Designing a nanobody against a bacterial AICARFT/IMPCHase

The target is the formylation region of a bacterial AICARFT/IMPCHase bienzyme: MLLMKKKITKKIHRALISVFNKDGLEEIVKLLNEHKVKIISTGGTAEFIRKLKIPVTEVETITNFPAVFGGRVKTLQPQIFGGILNRRDNLDDQKEKAKHKIEDIDLVIVDLYPFAETLAKYGNEPSFAKASEGEEEIIEKIDIGGVALIRAAAKNFKDVVVIQQVFTTLP

The starting nanobody, numbered sequentially along its chain, is: EVQLVESGGGQVETGGSLRLSCQASGSTSSILLMAWFRQRPGKEREFVATINLLFRKTTYGSSVKGRFTISRDNAKSTVYLQMNSLKPEDTAVYYCYAFSVEGRSWGQGTQVTVSS

Folding the sequences together gives this model.
Amino acid sequence: MLLMKKKITKKIHRALISVFNKDGLEEIVKLLNEHKVKIISTGGTAEFIRKLKIPVTEVETITNFPAVFGGRVKTLQPQIFGGILNRRDNLDDQKEKAKHKIEDIDLVIVDLYPFAETLAKYGNEPSFAKASEGEEEIIEKIDIGGVALIRAAAKNFKDVVVIQQVFTTLP
Amino acid sequence: EVQLVESGGGQVETGGSLRLSCQASGSTSSILLMAWFRQRPGKEREFVATINLLFRKTTYGSSVKGRFTISRDNAKSTVYLQMNSLKPEDTAVYYCYAFSVEGRSWGQGTQVTVSS
Repeated sequence: MLLMKKKITKKIHRALISVFNKDGLEEIVKLLNEHKVKIISTGGTAEFIRKLKIPVTEVETITNFPAVFGGRVKTLQPQIFGGILNRRDNLDDQKEKAKHKIEDIDLVIVDLYPFAETLAKYGNEPSFAKASEGEEEIIEKIDIGGVALIRAAAKNFKDVVVIQQVFTTLP
Repeated sequence: EVQLVESGGGQVETGGSLRLSCQASGSTSSILLMAWFRQRPGKEREFVATINLLFRKTTYGSSVKGRFTISRDNAKSTVYLQMNSLKPEDTAVYYCYAFSVEGRSWGQGTQVTVSS
């Protein structure tokens, strides 16, 4: 007779947090810190967490590469995406992870700026070529890194959990 | 650890309503989100609804959006699934799910049967 094996549950050891809206974030980071979860963050999210006297590691420290091009490139780095995308039960992935000193990211917490509503306000593709003060501000709110993080975590859903918050401001 | 117990399943006619309950116990303060999944006969387990306990956001599967509502009673560590306008294709075993800092937990499931 075979004994039923208990399903292995994976504990969270390291979380990447990047949110525009800080509502509820204090409670989340306190909970993670109480359970000794390492917190990785960048920009205003990292500053918010640091002001709470909670340890936070900046993305630039992990990537050894500064945020460039006005912050358009900060999380789009192998050390971040490798930590999300490596398959924990794949021996080749674990060998490559060790070779490149990539550490796992088990939890991704992000929100998305409501870009879809903003883009609809300015129309289709030709409006991307327009450069005005209002349009430039909207263009810089296109969150490429956040979408990529969500997609990466979803692609490796077996090993990584993503928690996201979508803000809808348009009726 | 987090333990989950579902209740409120049963038989109901098409167009009827049921409310499922999921009571969490154990390390409930470590829960980041709770969700409902279901497994229809001959199908894989599928997502129904989730509630993010820290951001207080809800998300629904496309087949149930507008008919089902997930909610929480913080005082009782209980999450509910209000199922309205039920259809025969909603017949399934419904599972409660919790994601916590300590891991993932599943309930044992509760049967919902919607008769024609």

Every structure and binding outcome here is computed, and none has been measured.

In which direction do N52E and E102R push predicted binding? Downward. N52 in CDR2 grazes target I163 and Q164, while E102 in CDR3 lies near target K10 and K11. The variant has no reliable pose. Placing arginine beside lysines may be unfavorable, but either swap could be responsible.

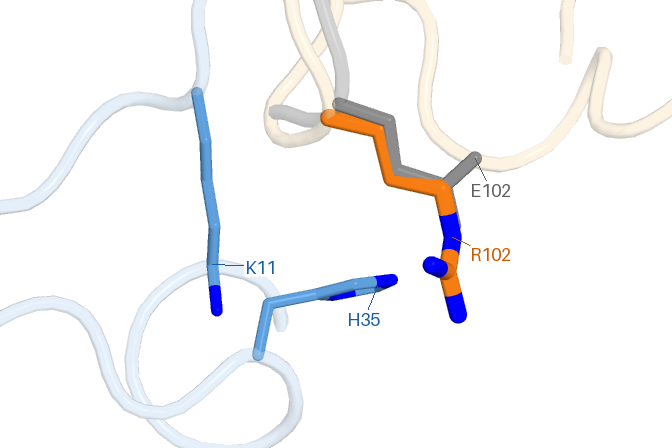
E102R beside target K11 and H35, with the old side chain gray, the new one orange and target residues blue. Here and below, any dashes link polar atoms that lie close in one sampled model; a bond that most other predictions lack is treated as absent in the text.

What would you expect L33Y and F55M to do to binding? The prediction is that they weaken it. L33 in CDR1 rests on target I163, and F55 in CDR2 covers target I28, I109, I163 and Q165. With both changed, the model cannot settle on a pose, perhaps because flexible methionine poorly replaces a flat ring on this greasy surface.

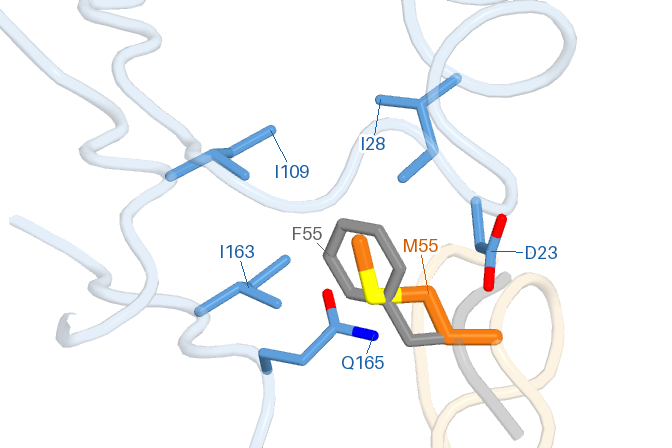
F55M with target D23, I28, I109, I163 and Q165.

Does a variant carrying L54I and S100N lose affinity? No, predicted affinity is about the same. Isoleucine meets target I28 just as leucine did, while position 100 in CDR3 gives up a faint touch on target I12. Binder V101 and E102 pick up contacts with target I12 and H35, to no clear benefit. The working design remains the starting sequence.

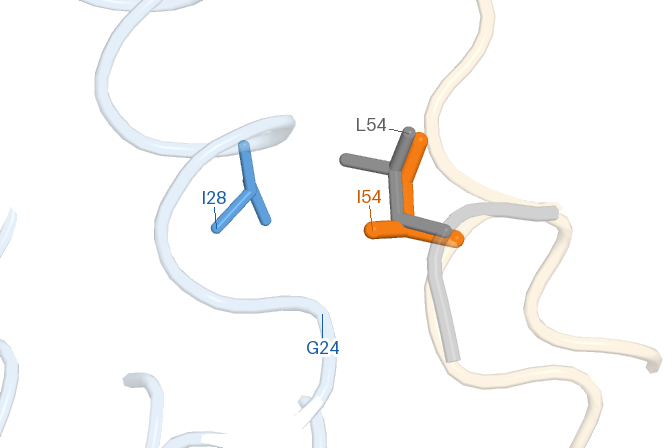
L54I with target G24 and I28.

Do N52W and R104Y make this a better binder? No, a worse one is predicted, with no dependable pose. R104 in CDR3 skims a target stretch that includes F157, K158 and D159. Tyrosine removes a positive charge near that aspartate, and tryptophan adds considerable bulk beside target I163; either might hurt.

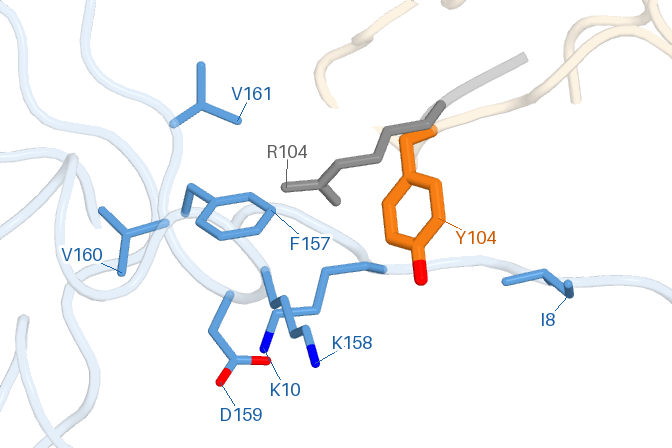
R104Y with target I8, K10 and F157 through V161.

Which way do S30N and L33F move predicted binding? Down, and the binder's placement becomes uncertain. In CDR1, S30 brushes target L31 and H35, while L33 lies against target I163. Both aromatic replacements for L33 fare poorly, hinting at limited room, though neither is tested alone.

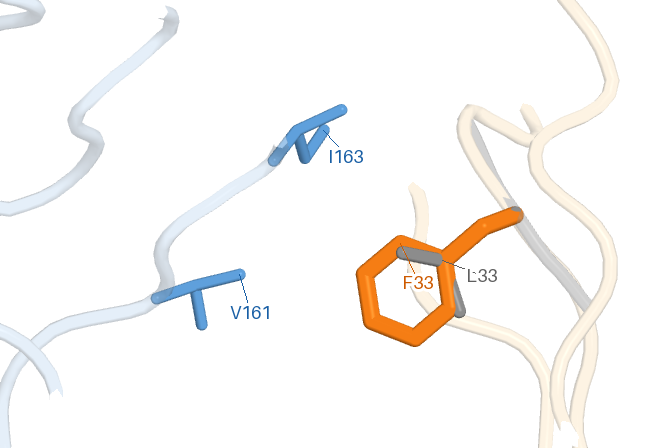
L33F with target V161 and I163.

What should L32Y do to binding, if anything? It probably weakens it, according to the model. The binder's L32 sits against target I163, and this swap alone leaves no convincing pose. A larger, rigid side chain with a polar tip seems a poor match for that aliphatic surface.

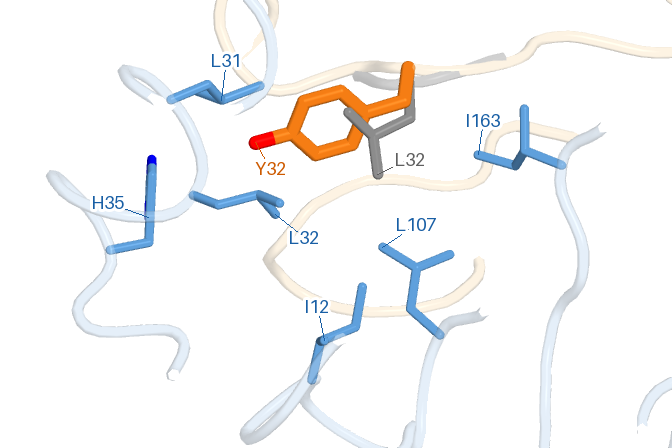
L32Y laid onto the earlier design's pose, with target I12, L31, L32, H35, L107 and I163.

Do S29I and K57Y cost the binder affinity? Yes, it is predicted to fall, and no clear pose emerges. S29 in CDR1 only grazes target L31, as K57 in CDR2 does target V166. Such light contacts do not explain the loss.

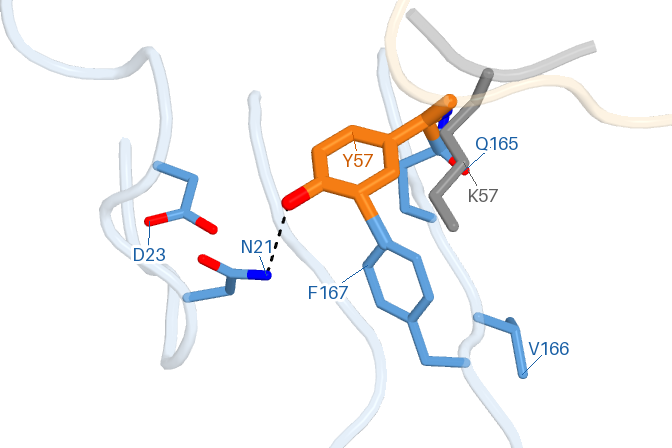
K57Y with target N21, D23, Q165, V166 and F167.

Is the binder better with S29R and V101H? No, it is computed to be worse, without a trustworthy pose. V101 in CDR3 makes a backbone-to-backbone hydrogen bond with target I12 and leans on target L31 and H35. Polar histidine may suit this largely hydrophobic spot badly, although arginine at the lightly engaged position 29 could contribute.

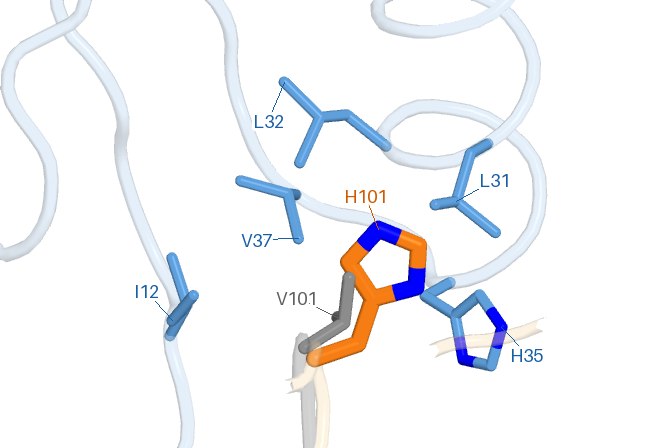
V101H laid onto the earlier design's pose, with target I12, L31, L32, H35 and V37.

In which direction do L32F and G103V push predicted binding? Downward, again leaving the pose unresolved. Phenylalanine puts a ring where the binder's leucine met target I163, echoing L32Y without the hydroxyl. G103, near target K10, may also give CDR3 a flexibility that valine lacks. The working design is still the starting sequence.

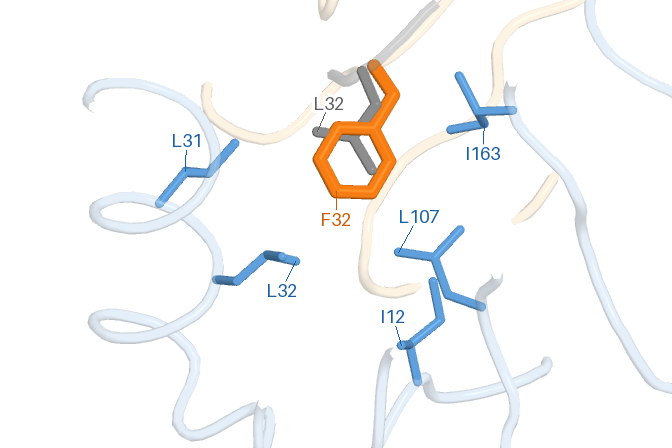
L32F with target I12, L31, L32, L107 and I163.

What would you expect from S29K and L54V? The model expects stronger binding. K29 only brushes target L31, as serine did, but V54 now reaches target I109 and I163 as well as I28. Neighboring F55 adds target V19, V110 and D111. The shorter valine may let CDR2 sit closer, though the swaps are not separated here. Both enter the working design.

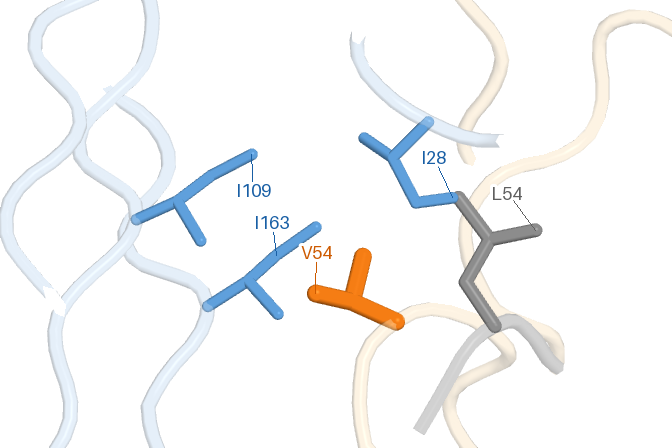
L54V with target I28, I109 and I163.

Does adding S30T and N52D lose affinity? No, predicted affinity rises, and both swaps are kept. T30 stays lightly against target L31 and H35, and D52 rests on target I163, as N52 does in the working design. Binder K57 gains target Q164, while binder L32 loses I163 and F99 loses L107. These exchanges offer no clear explanation for the gain.

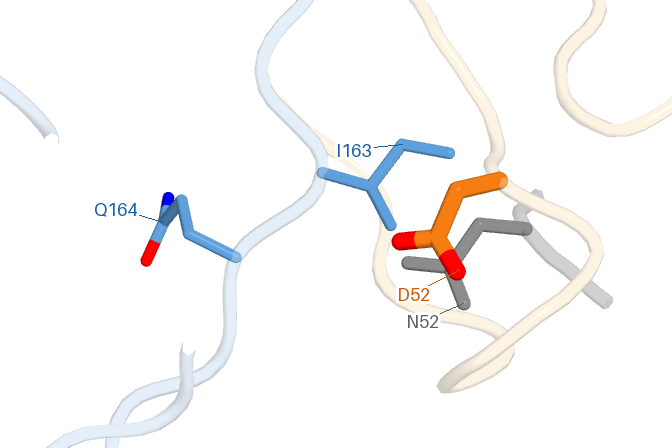
N52D with target I163 and Q164.

Does F99V make this a better binder? Yes, by prediction it does. Phenylalanine at this CDR3 position touches target I12 and V161, whereas valine keeps only V161. The binder's L32 now reaches target L107, although K57 loses target Q164 and V101 loses packing against target I12 and L31. Removing the ring may let the loops fit better despite those losses. V99 joins the working design.

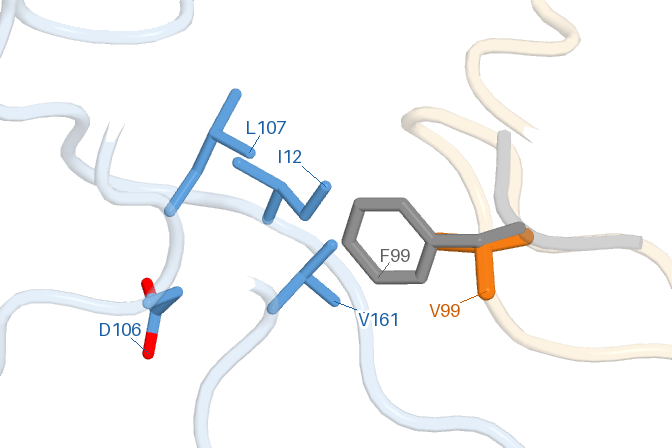
F99V with target I12, D106, L107 and V161.

Which way does D52S move predicted binding? Downward. Aspartate rests against target I163, which the shorter serine hardly reaches. Binder L33 gains contact with I163 and binder R56 forms a salt bridge with target E27, but these do not compensate. Aspartate's size or charge may help position CDR2, so the working design keeps it.

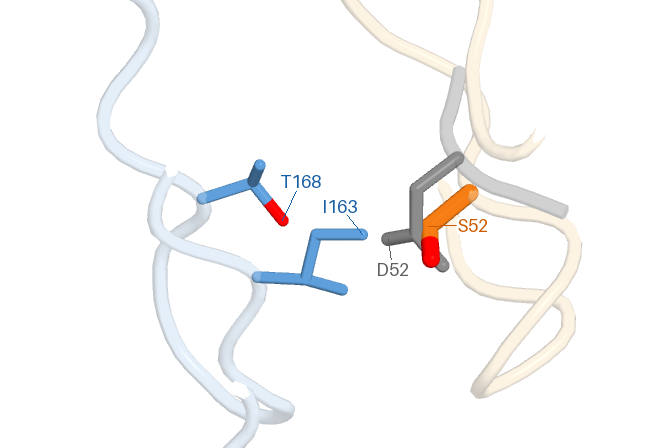
D52S with target I163 and T168.

What are L53W and V101L likely to do to binding? Strengthen it, the model suggests. Position 53 in CDR2 goes from grazing target I28 to having no consistent contact. L101 keeps the backbone hydrogen bond to target I12 and extends its packing from H35 alone to I12, L31, L32 and V37 too. A longer aliphatic side chain filling this hollow is the likelier cause, though it is not isolated. Both swaps go forward.

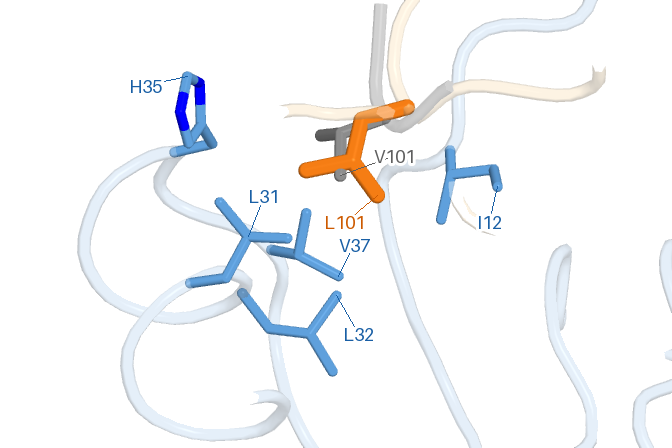
V101L with target I12, L31, L32, H35 and V37.

Does the variant with F55T and L101F lose affinity? Yes, the predicted loss is large, and no credible pose remains. F55 spreads across target V19, I109 through D111 and I163 through Q165, a surface that small, polar threonine is unlikely to cover. Phenylalanine may meanwhile crowd the hollow that L101 fills. With both anchors changed, the blame cannot be divided.

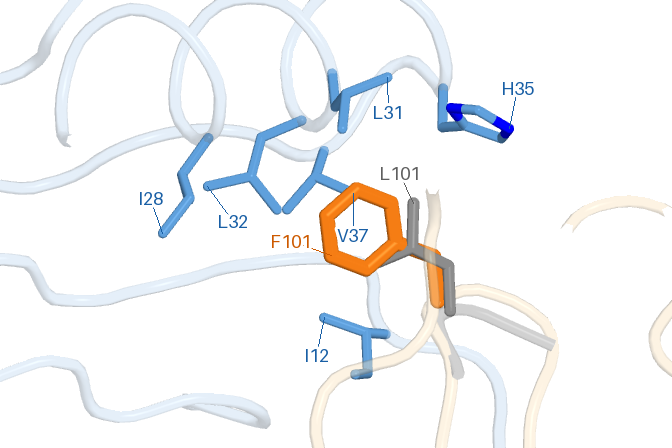
L101F with target I12, I28, L31, L32, H35 and V37.

Does E102S improve the binder? No, its predicted binding is little different. Glutamate skims target T9, K10 and K11, and serine still skims T9 and K11. The negative charge apparently adds little, despite the nearby lysines. The working design retains E102.

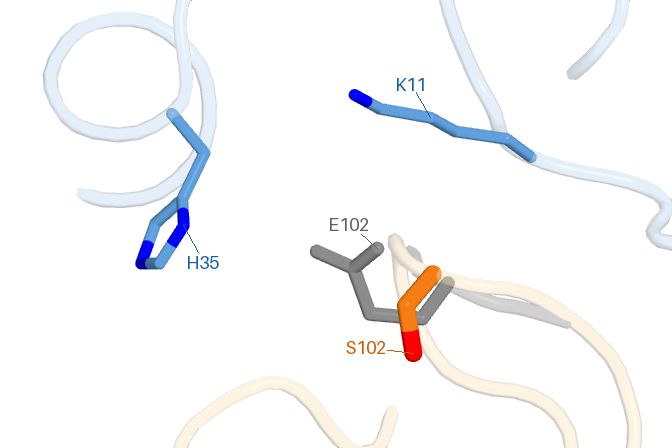
E102S with target K11 and H35.

In which direction do K29S and T30S push predicted binding? Nowhere much; it stays put. The restored serines keep the same contacts, with position 29 grazing target L31 and position 30 against target H35. Binder K57 gains target Q164 and L101 loses target V37. This suggests that L54V and N52D mattered more than their CDR1 partners, though the background has since changed. The working design keeps K29 and T30.

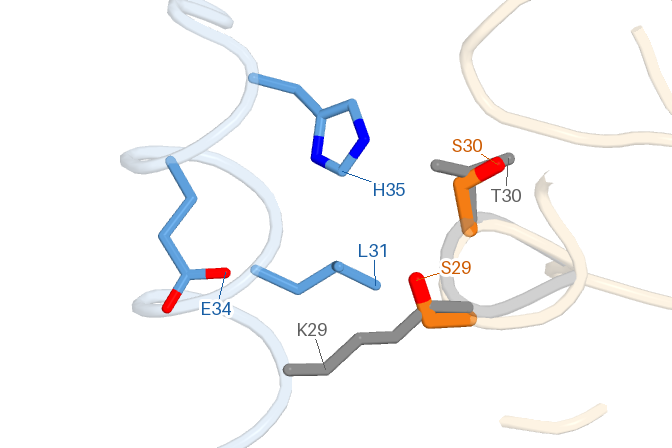
K29S and T30S with target L31, E34 and H35.

The best design overall carries S29K, S30T, N52D, L53W, L54V, F99V and V101L. It has a confidently modelled interface and is predicted to bind far better than the starting nanobody.

Its sequence is: EVQLVESGGGQVETGGSLRLSCQASGSTKTILLMAWFRQRPGKEREFVATIDWVFRKTTYGSSVKGRFTISRDNAKSTVYLQMNSLKPEDTAVYYCYAVSLEGRSWGQGTQVTVSS

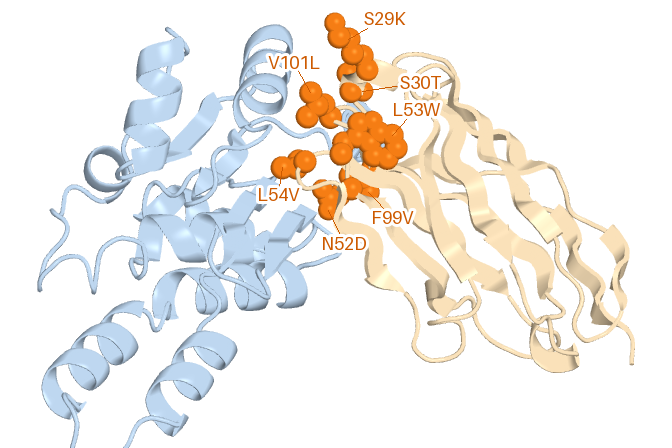
The whole final complex, with the target pale blue, the binder pale orange and side chains that differ from the start as orange spheres.

The predictions favor a binder that covers this target's hydrophobic surface with carefully sized side chains. In CDR2, that means the aromatic F55 lying across the strands around target I109 and I163, a compact V54 reaching target I28, I109 and I163, and aspartate rather than serine at position 52. In CDR3, they favor a small hydrophobic V99 against target V161, and an aliphatic L101 nestled among target I12, L31, L32, H35 and V37, with its backbone bonded to I12. Binder L32 supports these by contacting target L107, and R104 hydrogen-bonds to the backbone of target F157.

Positions 29, 30 and 102 appear to accept serine with little change. The predictions disfavor tyrosine at binder position 32 and a return to phenylalanine at 99. With less certainty, because the swaps came in pairs, they also argue against phenylalanine at 32, rings at 33 or 101, larger residues at 52, and giving up F55.